The site on 6-carboxy-5,6,7,8-tetrahydropterin synthase offers a binder little conventional hydrophobic surface. Its strands and loops present histidine rings, small side chains and polar backbone, with a proline and an isoleucine to one side. A helical binder has to fit closely against this mixture while satisfying the polar groups it covers.

Target sequence: MDIYKIFTIEAARSLPNLPDDHPCKNIHGHSFKIIITASGDIQKNTGFVMDFEDLNQAFHPIHQLLDHSYLNDIEGLENPSSEILCVWIWKKLSKTIPTLKQIEIKETDLTGCIYKGD

Starting minibinder, 66 residues: GEEERRREERKLVISLLVYISKKYGKEIRKNGNKVYEIIKEKAEIFLDAEDPYELLEEILEERGLI

Predicted complex (target, then binder):
């Protein structure tokens, strides 16, 4: 059974490897929805797959680092596309959430990036 | 305190940039570095403004950036 929680950040970024005439090469702001999905069996004692508070605590230091920041200043996010941000978050969360199934990042309600680990 | 005010300024700078980037899209991103410098330069003015989002739009419109 899958469970998920949506987190929101707002951040500045630039995409420096784009052509000089591409607008996203310049600094711009985005809202990001970050959807963290864990998967497992319903625990007999609690009735949970995973306690959402444990999910909150696992994501909290990542949220503190990303939210209201310039992403390009963060180690590993020097070229912070949504795809790269997904992989970066996975690498940090997979160490604390063994049941981590996927990360989805949406810059708009119509578009998103899904990473399920490698 | 002074540290809390600086932290609030940095957060407001990002909030203003996100707002204007979402509302005007490519027009703002074309001039993104200049827009960001204007917001940072005036961060204290925005922090004390009654409506910093409306003030930003007025400033950028006056400068022909929107």
């Amino acid at each position: 059974m899958d469970i998920y929680k949506i987190f929101t950040i707002e951040a500045a970024r630039s995409l420096p490897n784009l052509p000089d005439d591409h607008p996203c090469k310049n600094i711009h702001g985005h809202s990001f929805k970050i959807i963290i999905t864990a998967s497992g069996d319903i625990q007999k004692n609690t009735g949970f797959v995973m306690d959402f508070e444990d999910l909150n605590q696992a994501f909290h230091p990542i949220h503190q680092l990303l939210d209201h920041s310039y992403l390009n200043d963060i180690e590993g996010l020097e070229n912070p596309s949504s795809e790269i941000l997904c992989v970066w978050i996975w690498k940090k969360l997979s160490k604390t959430i063994p049941t981590l199934k996927q990360i989805e990042i949406k810059e708009t309600d119509l578009t998103g990036c899904i990473y399920k680990g490698d | 305190g002074e540290e809390e005010r600086r932290r609030e300024e940095r957060k407001l700078v990002i909030s203003l940039l996100v707002y204007i980037s979402k509302k005007y899209g490519k027009e703002i991103r074309k001039n993104g570095n200049k827009v960001y410098e204007i917001i940072k330069e005036k961060a204290e003015i925005f922090l004390d403004a009654e409506d910093p989002y409306e003030l930003l739009e007025e400033i950028l419109e006056e400068r022909g950036l929107i």

Every structure and every effect on binding described here comes from computation, not experiment.

The binder's first helix lies across the target's strands, with Ile14, Leu17, Val18 and Ser21 facing the stretches from Glu10 to Ala11 and His28 to His30. Binder Lys11, Ile14 and Ser15 gather around target His68. The second helix meets target Pro23, Asn26, Ile27 and His28. Each variant changes the binder and is compared with the parent sequence, the best design up to that point.

Per the model, swapping arginine 29 to methionine probably enhances recognition of the target. In the second helix, Arg29 rests against target Pro23 and His28 and forms a backbone hydrogen bond to target Asn26. Methionine keeps all of this and also reaches target Cys24. A flexible, uncharged thioether plausibly suits this largely nonpolar spot better than a guanidinium group that has no salt bridge. Met29 enters the parent sequence.

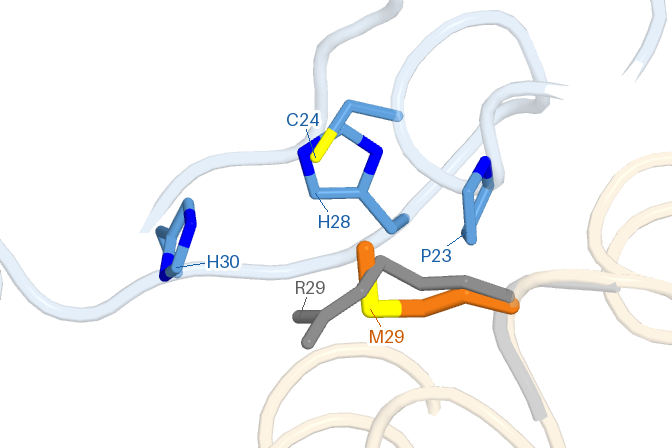
Arginine 29 to methionine beside target Pro23, Cys24, His28 and His30, with the old side chain gray, the new one orange and target residues blue. Throughout, dashed lines are the polar contacts of just the one model drawn; the discussion ignores those that don't recur across predictions.

For binding to the target, valine 18 to leucine is predicted to be strongly detrimental. Valine sits against target Glu10, Gly29 and His30, and leucine adds His68. Nearby, binder Lys22 trades its hydrogen bond to target Ser31 for a salt bridge with Glu10, while binder Leu17 and Lys26 lose target Gly29 and Pro23, respectively. The larger side chain seems to disturb how the binder sits, so valine stays.

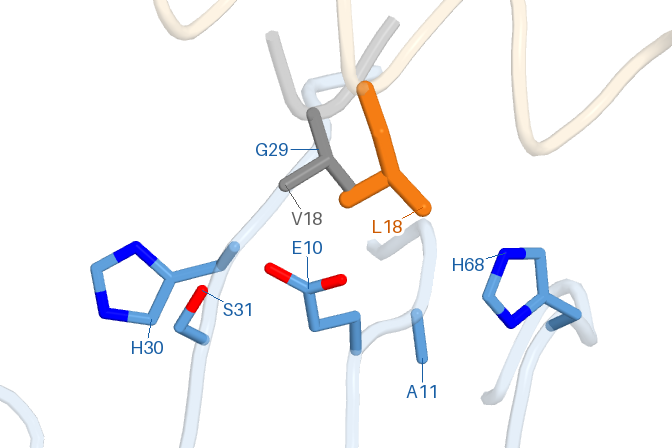
Valine 18 to leucine, with target Glu10, Gly29, His30 and His68.

After swapping serine 21 to threonine and lysine 22 to glutamate, the binder is expected to hold the target more tightly than the parent sequence does. Threonine preserves serine's contact and backbone hydrogen bond with target Gly29 and, with its extra methyl group, also touches His28. Glu22 hydrogen bonds to target Ser31, as lysine does, and engages that residue's backbone as well. Either swap could supply the gain, and both are carried forward.

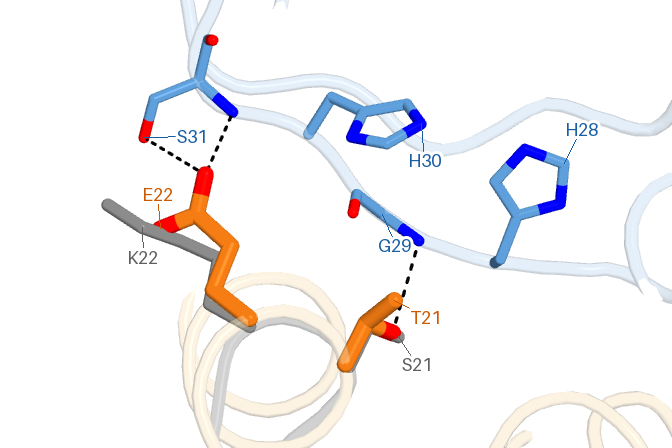
Serine 21 to threonine and lysine 22 to glutamate, with target His28, Gly29, His30 and Ser31.

Carrying lysine 26 to aspartate, the binder is essentially unchanged in predicted binding. Both side chains lean on target Pro23 from the second helix. Proline has no charge to complement, which may be why the reversal matters so little. The parent sequence keeps lysine.

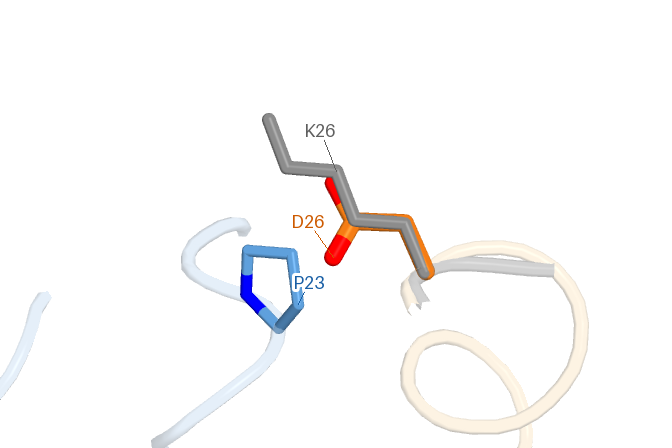
Lysine 26 to aspartate beside target Pro23.

If valine 18 is swapped to lysine, binding is predicted to go down. Lysine retains the contacts with target Glu10, Gly29 and His30 and forms a salt bridge with Glu10. That ion pair apparently cannot pay for placing a long, charged side chain where compact valine fits.

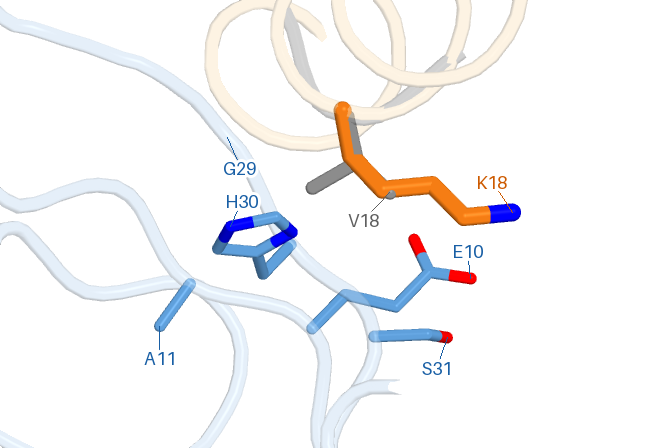
Valine 18 to lysine, with target Glu10, Gly29 and His30.

In the model, isoleucine 14 to asparagine probably impairs recognition. In the parent sequence, Ile14 nestles against target Ala11, His68 and Ser69. Asparagine still touches His68 and hydrogen bonds to the backbone of His68 and Ser69, but gives up Ala11. Along the helix, binder Ser15 and Glu22 lose hydrogen bonds to target His68 and Ser31, and binder Thr21 leaves target His28. The new polar bonds seem a poor exchange for nonpolar packing.

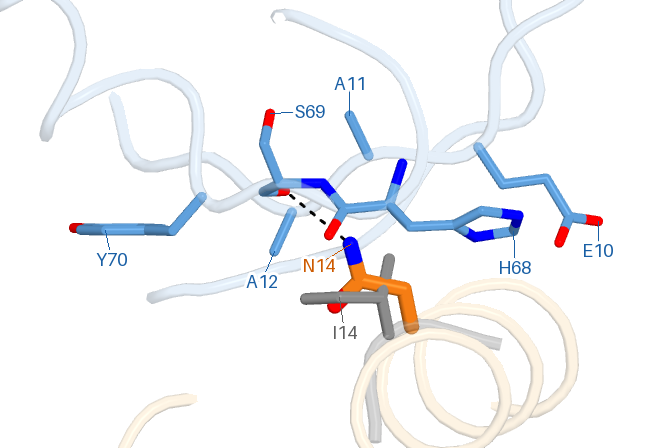
Isoleucine 14 to asparagine, with target Ala11, His68 and Ser69.

The swap of methionine 29 to asparagine is computed to be detrimental to binding. Asparagine keeps target Pro23, His28 and the backbone bond to Asn26, but falls short of Cys24. Binder Asn33 gains a hydrogen bond to target Asn26, while binder Leu17 and Lys26 lose packing. Arginine also misses Cys24, supporting the inference that methionine's nonpolar reach is useful.

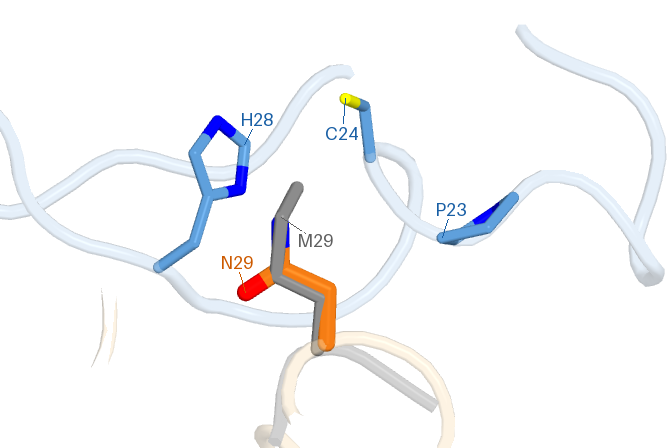
Methionine 29 to asparagine, with target Pro23, Cys24 and His28.

After lysine 11 to arginine and glutamate 22 to aspartate, the modelled binder holds on about as tightly as the parent sequence. Lys11 simply rests on target His68, whereas arginine adds a hydrogen bond to it and a salt bridge with target Asp67. The shorter Asp22 loses its hold on target Ser31, and binder Thr21 slips off target His28. Gains and losses may cancel, or both may be small. Neither swap is kept.

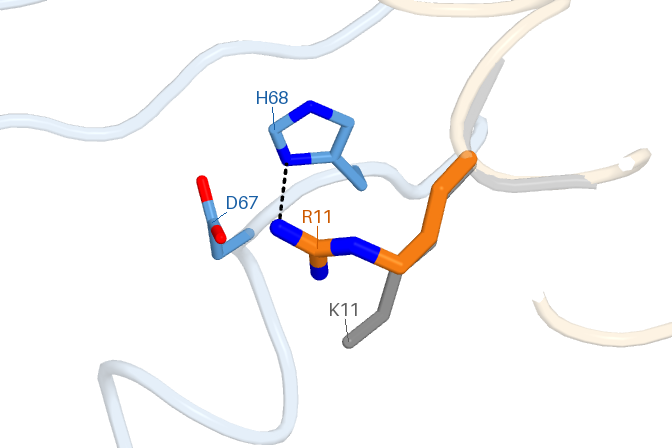
Lysine 11 to arginine beside target Asp67 and His68.

Carrying lysine 11 to arginine together with asparagine 31 to lysine, the binder again shows about the same predicted binding. Arg11 makes the same bonds to target Asp67 and His68, and binder position 31 only grazes target Asn26 with either side chain. Binder Lys30 and Asn33 pick up contacts, while binder Leu17 loses target Ala12 and Gly29. With Glu22 left in place, arginine still brings no evident advantage, perhaps because water competes for an ion pair at the rim. The parent sequence stands.

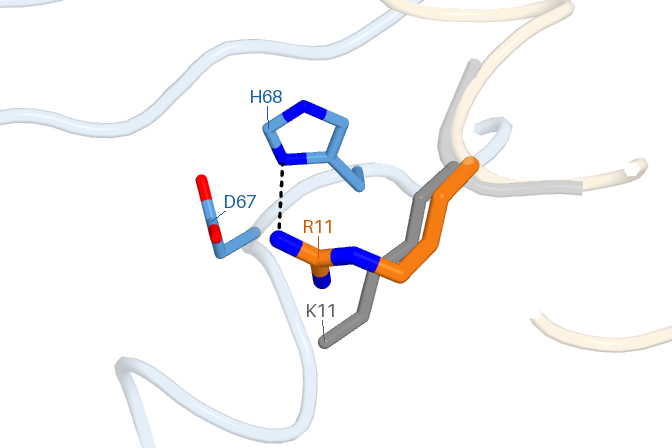
Lysine 11 to arginine, with target Asp67 and His68.

If valine 18 is swapped to isoleucine, predicted binding falls sharply. Isoleucine touches target Glu10 and Gly29 but no longer His30. Binder Leu17 loses target Ala12, and binder Glu22 loses its hydrogen bonds to target Ser31. Isoleucine shares valine's branching and is just one carbon larger, which suggests very little spare room. Glycine has no side chain to move aside, so the binder here is pressing on the target's backbone.

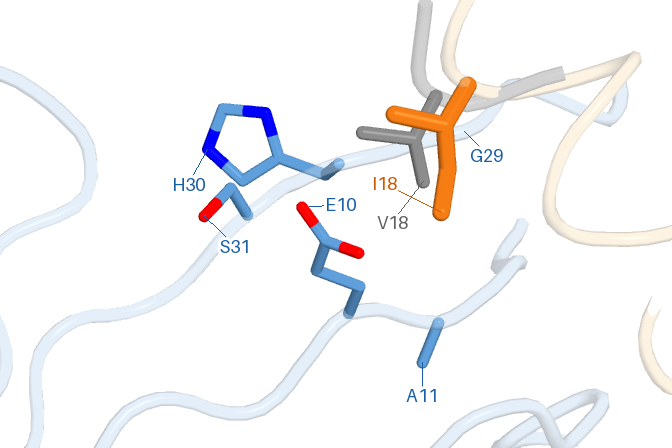
Valine 18 to isoleucine, with target Glu10, Gly29, His30 and Ser31.

Per the model, isoleucine 14 to serine combined with leucine 17 to serine probably weakens recognition. Ser14 touches target Glu10 and hydrogen bonds to His68, but leaves Ala11 and Ser69. Ser17 replaces leucine's packing on target Ala12, His28 and Gly29 with a hydrogen bond to the Gly29 backbone. Binder Tyr36 gains target Ala12, but binder Ser15 and Glu22 lose their hydrogen bonds. Small hydroxyl side chains likely leave this face underfilled, though the cost cannot be assigned to either swap.

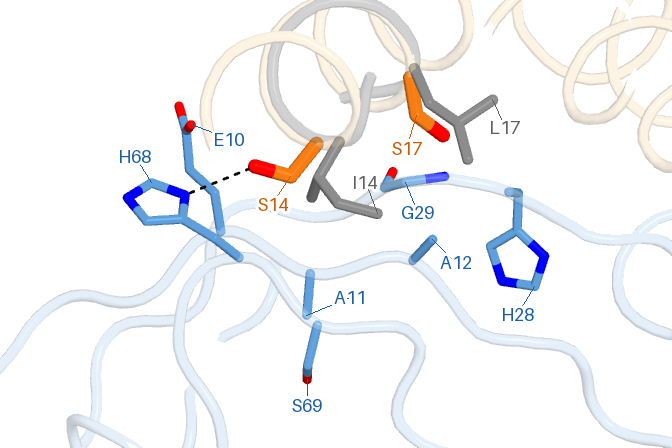
Isoleucine 14 and leucine 17 to serine, with target Ala11, Ala12, His28, Gly29 and His68.

For binding to the target, lysine 11 to tyrosine is predicted to be neutral. The aromatic ring lies against target His68, as the lysine chain does. This position appears to accept quite different side chains that provide that contact, and lysine remains.

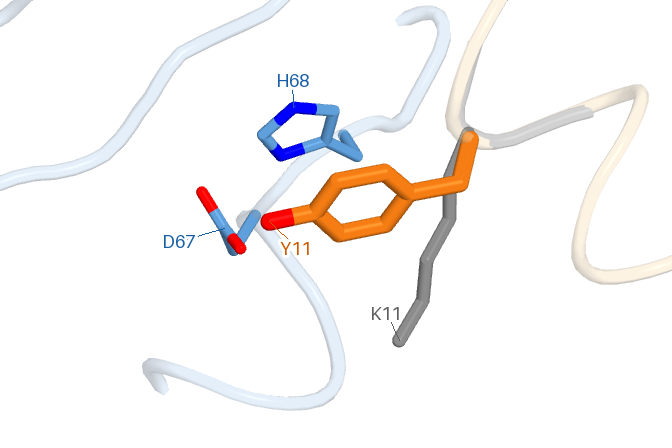
Lysine 11 to tyrosine beside target Asp67 and His68.

After valine 18 to leucine, now in a parent sequence containing Thr21 and Glu22, the binder is expected to hold on more loosely. Leucine touches the same target residues as valine, yet binder Thr21 loses target His28 and binder Glu22 loses target Ser31. As before, the extra bulk seems to be paid for by neighbors along the helix.

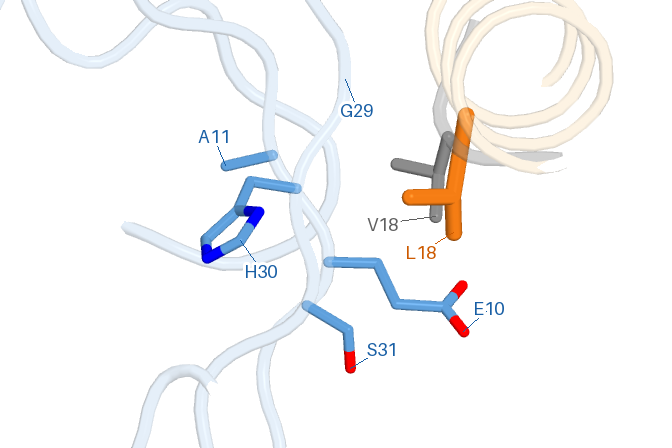
Valine 18 to leucine, with target Glu10, Gly29, His30 and Ser31.

Carrying lysine 30 to glutamine, the binder is about level with the parent sequence in predicted binding. This second-helix position hydrogen bonds to target Asn26 through backbone, and the bond survives removal of the charge. The swap is not adopted.

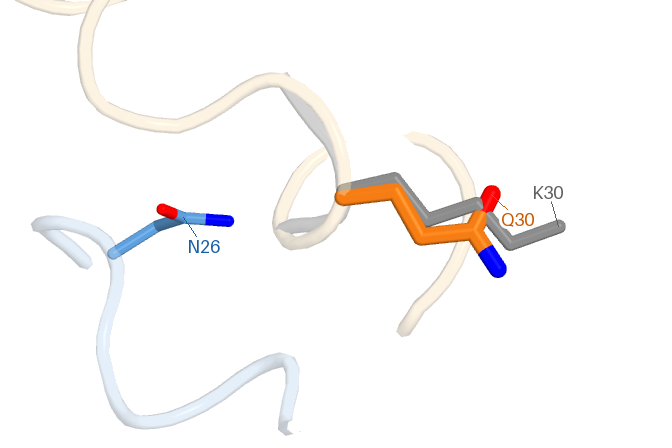
Lysine 30 to glutamine beside target Asn26.

If lysine 30 is swapped to arginine, computed binding stays flat. The same backbone bond to target Asn26 persists and the guanidinium finds no steady partner, so side-chain identity seems to matter little here. Lysine is retained.

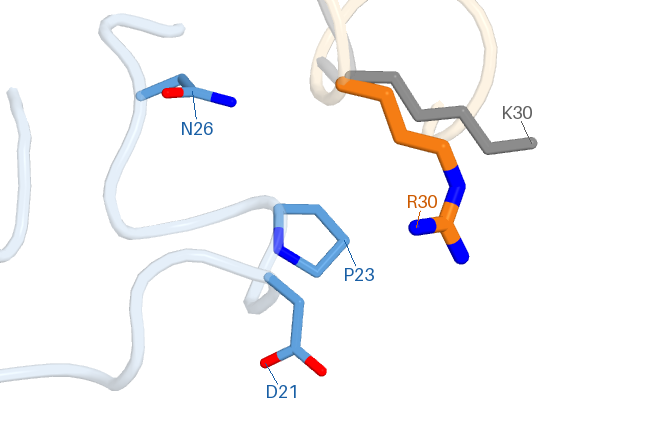
Lysine 30 to arginine, with target Asp21, Pro23 and Asn26.

According to the model, isoleucine 14 to tyrosine together with glutamate 22 to histidine probably impairs recognition. Tyrosine keeps target His68 and Ser69 and reaches Ala12 and Tyr70, but loses Ala11. His22 has no lasting contact in place of glutamate's bonds to target Ser31. Binder Thr21 leaves target His28, while binder Asn33 gains packing on target Ile27. The bulky ring, the lost hydrogen bonds or both could be responsible.

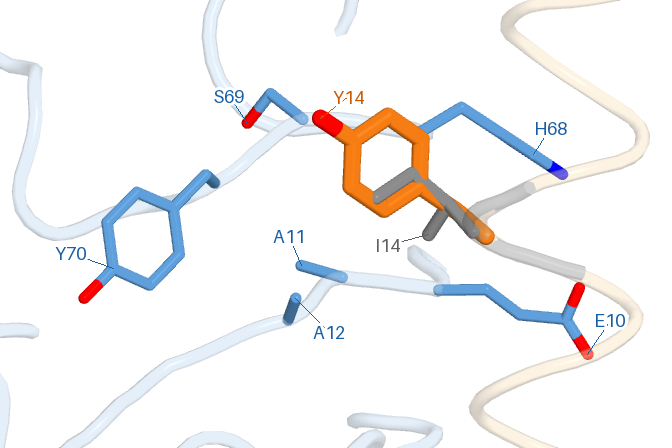
Isoleucine 14 to tyrosine, with target Ala11, Ala12, His68, Ser69 and Tyr70.

The swap of leucine 17 to phenylalanine is predicted to be detrimental. Phenylalanine keeps leucine's contacts with target Ala12, His28 and Gly29 and adds Ile27, but binder Lys26 comes away from target Pro23. A rigid ring may fit here only by shifting the surrounding interface.

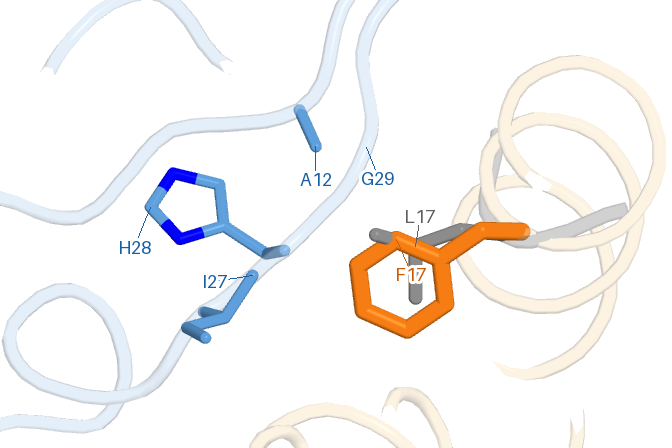
Leucine 17 to phenylalanine, with target Ala12, Ile27, His28 and Gly29.

After leucine 17 to methionine, the modelled binder holds the target more tightly than the parent sequence does. Methionine keeps target His28, releases Ala12 and Gly29, and reaches Ile27. Contacts alone do not explain the gain, since phenylalanine also reaches Ile27. An unbranched, flexible chain may settle there with less strain. Met17 is carried forward.

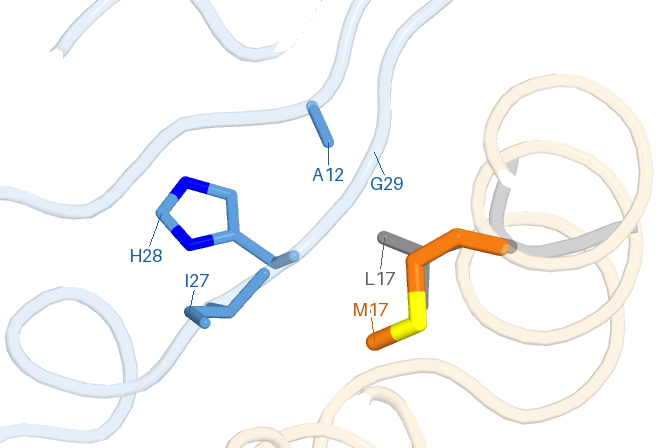
Leucine 17 to methionine, with target Ala12, Ile27, His28 and Gly29.

The best design overall thus combines leucine 17 to methionine, serine 21 to threonine, lysine 22 to glutamate and arginine 29 to methionine. Its predicted binding is far better than that of the starting design, and its interface is modelled with confidence.

Final sequence: GEEERRREERKLVISLMVYITEKYGKEIMKNGNKVYEIIKEKAEIFLDAEDPYELLEEILEERGLI

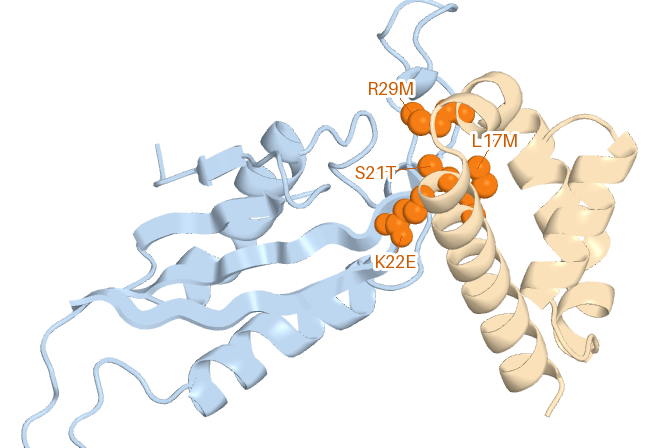
The whole final complex, with the target pale blue, the binder pale orange and the side chains that differ from the start as orange spheres.

For this target, the predictions favor a closely fitted nonpolar face with hydrogen bonds along its edge. Binder position 18 prefers compact valine over target Glu10, Gly29 and His30, and position 14 does best with isoleucine against target Ala11, His68 and Ser69. Flexible methionines suit binder position 17, beside target Ile27 and His28, and position 29, beside target Pro23, Cys24 and His28. Binder Thr21 and Glu22 are favored as a pair, hydrogen bonding to target Gly29 and Ser31. Binder Ser15, Asn33 and Tyr36 add support at target His68, Asn26 and Ile27 but are never varied, while binder positions 11, 26 and 30 tolerate the changes tried. The predictions argue against anything larger than valine at 18, a phenylalanine ring at 17, and giving up nonpolar packing at 14, 18 or 29 for polar side chains, even when these make a new hydrogen bond or salt bridge.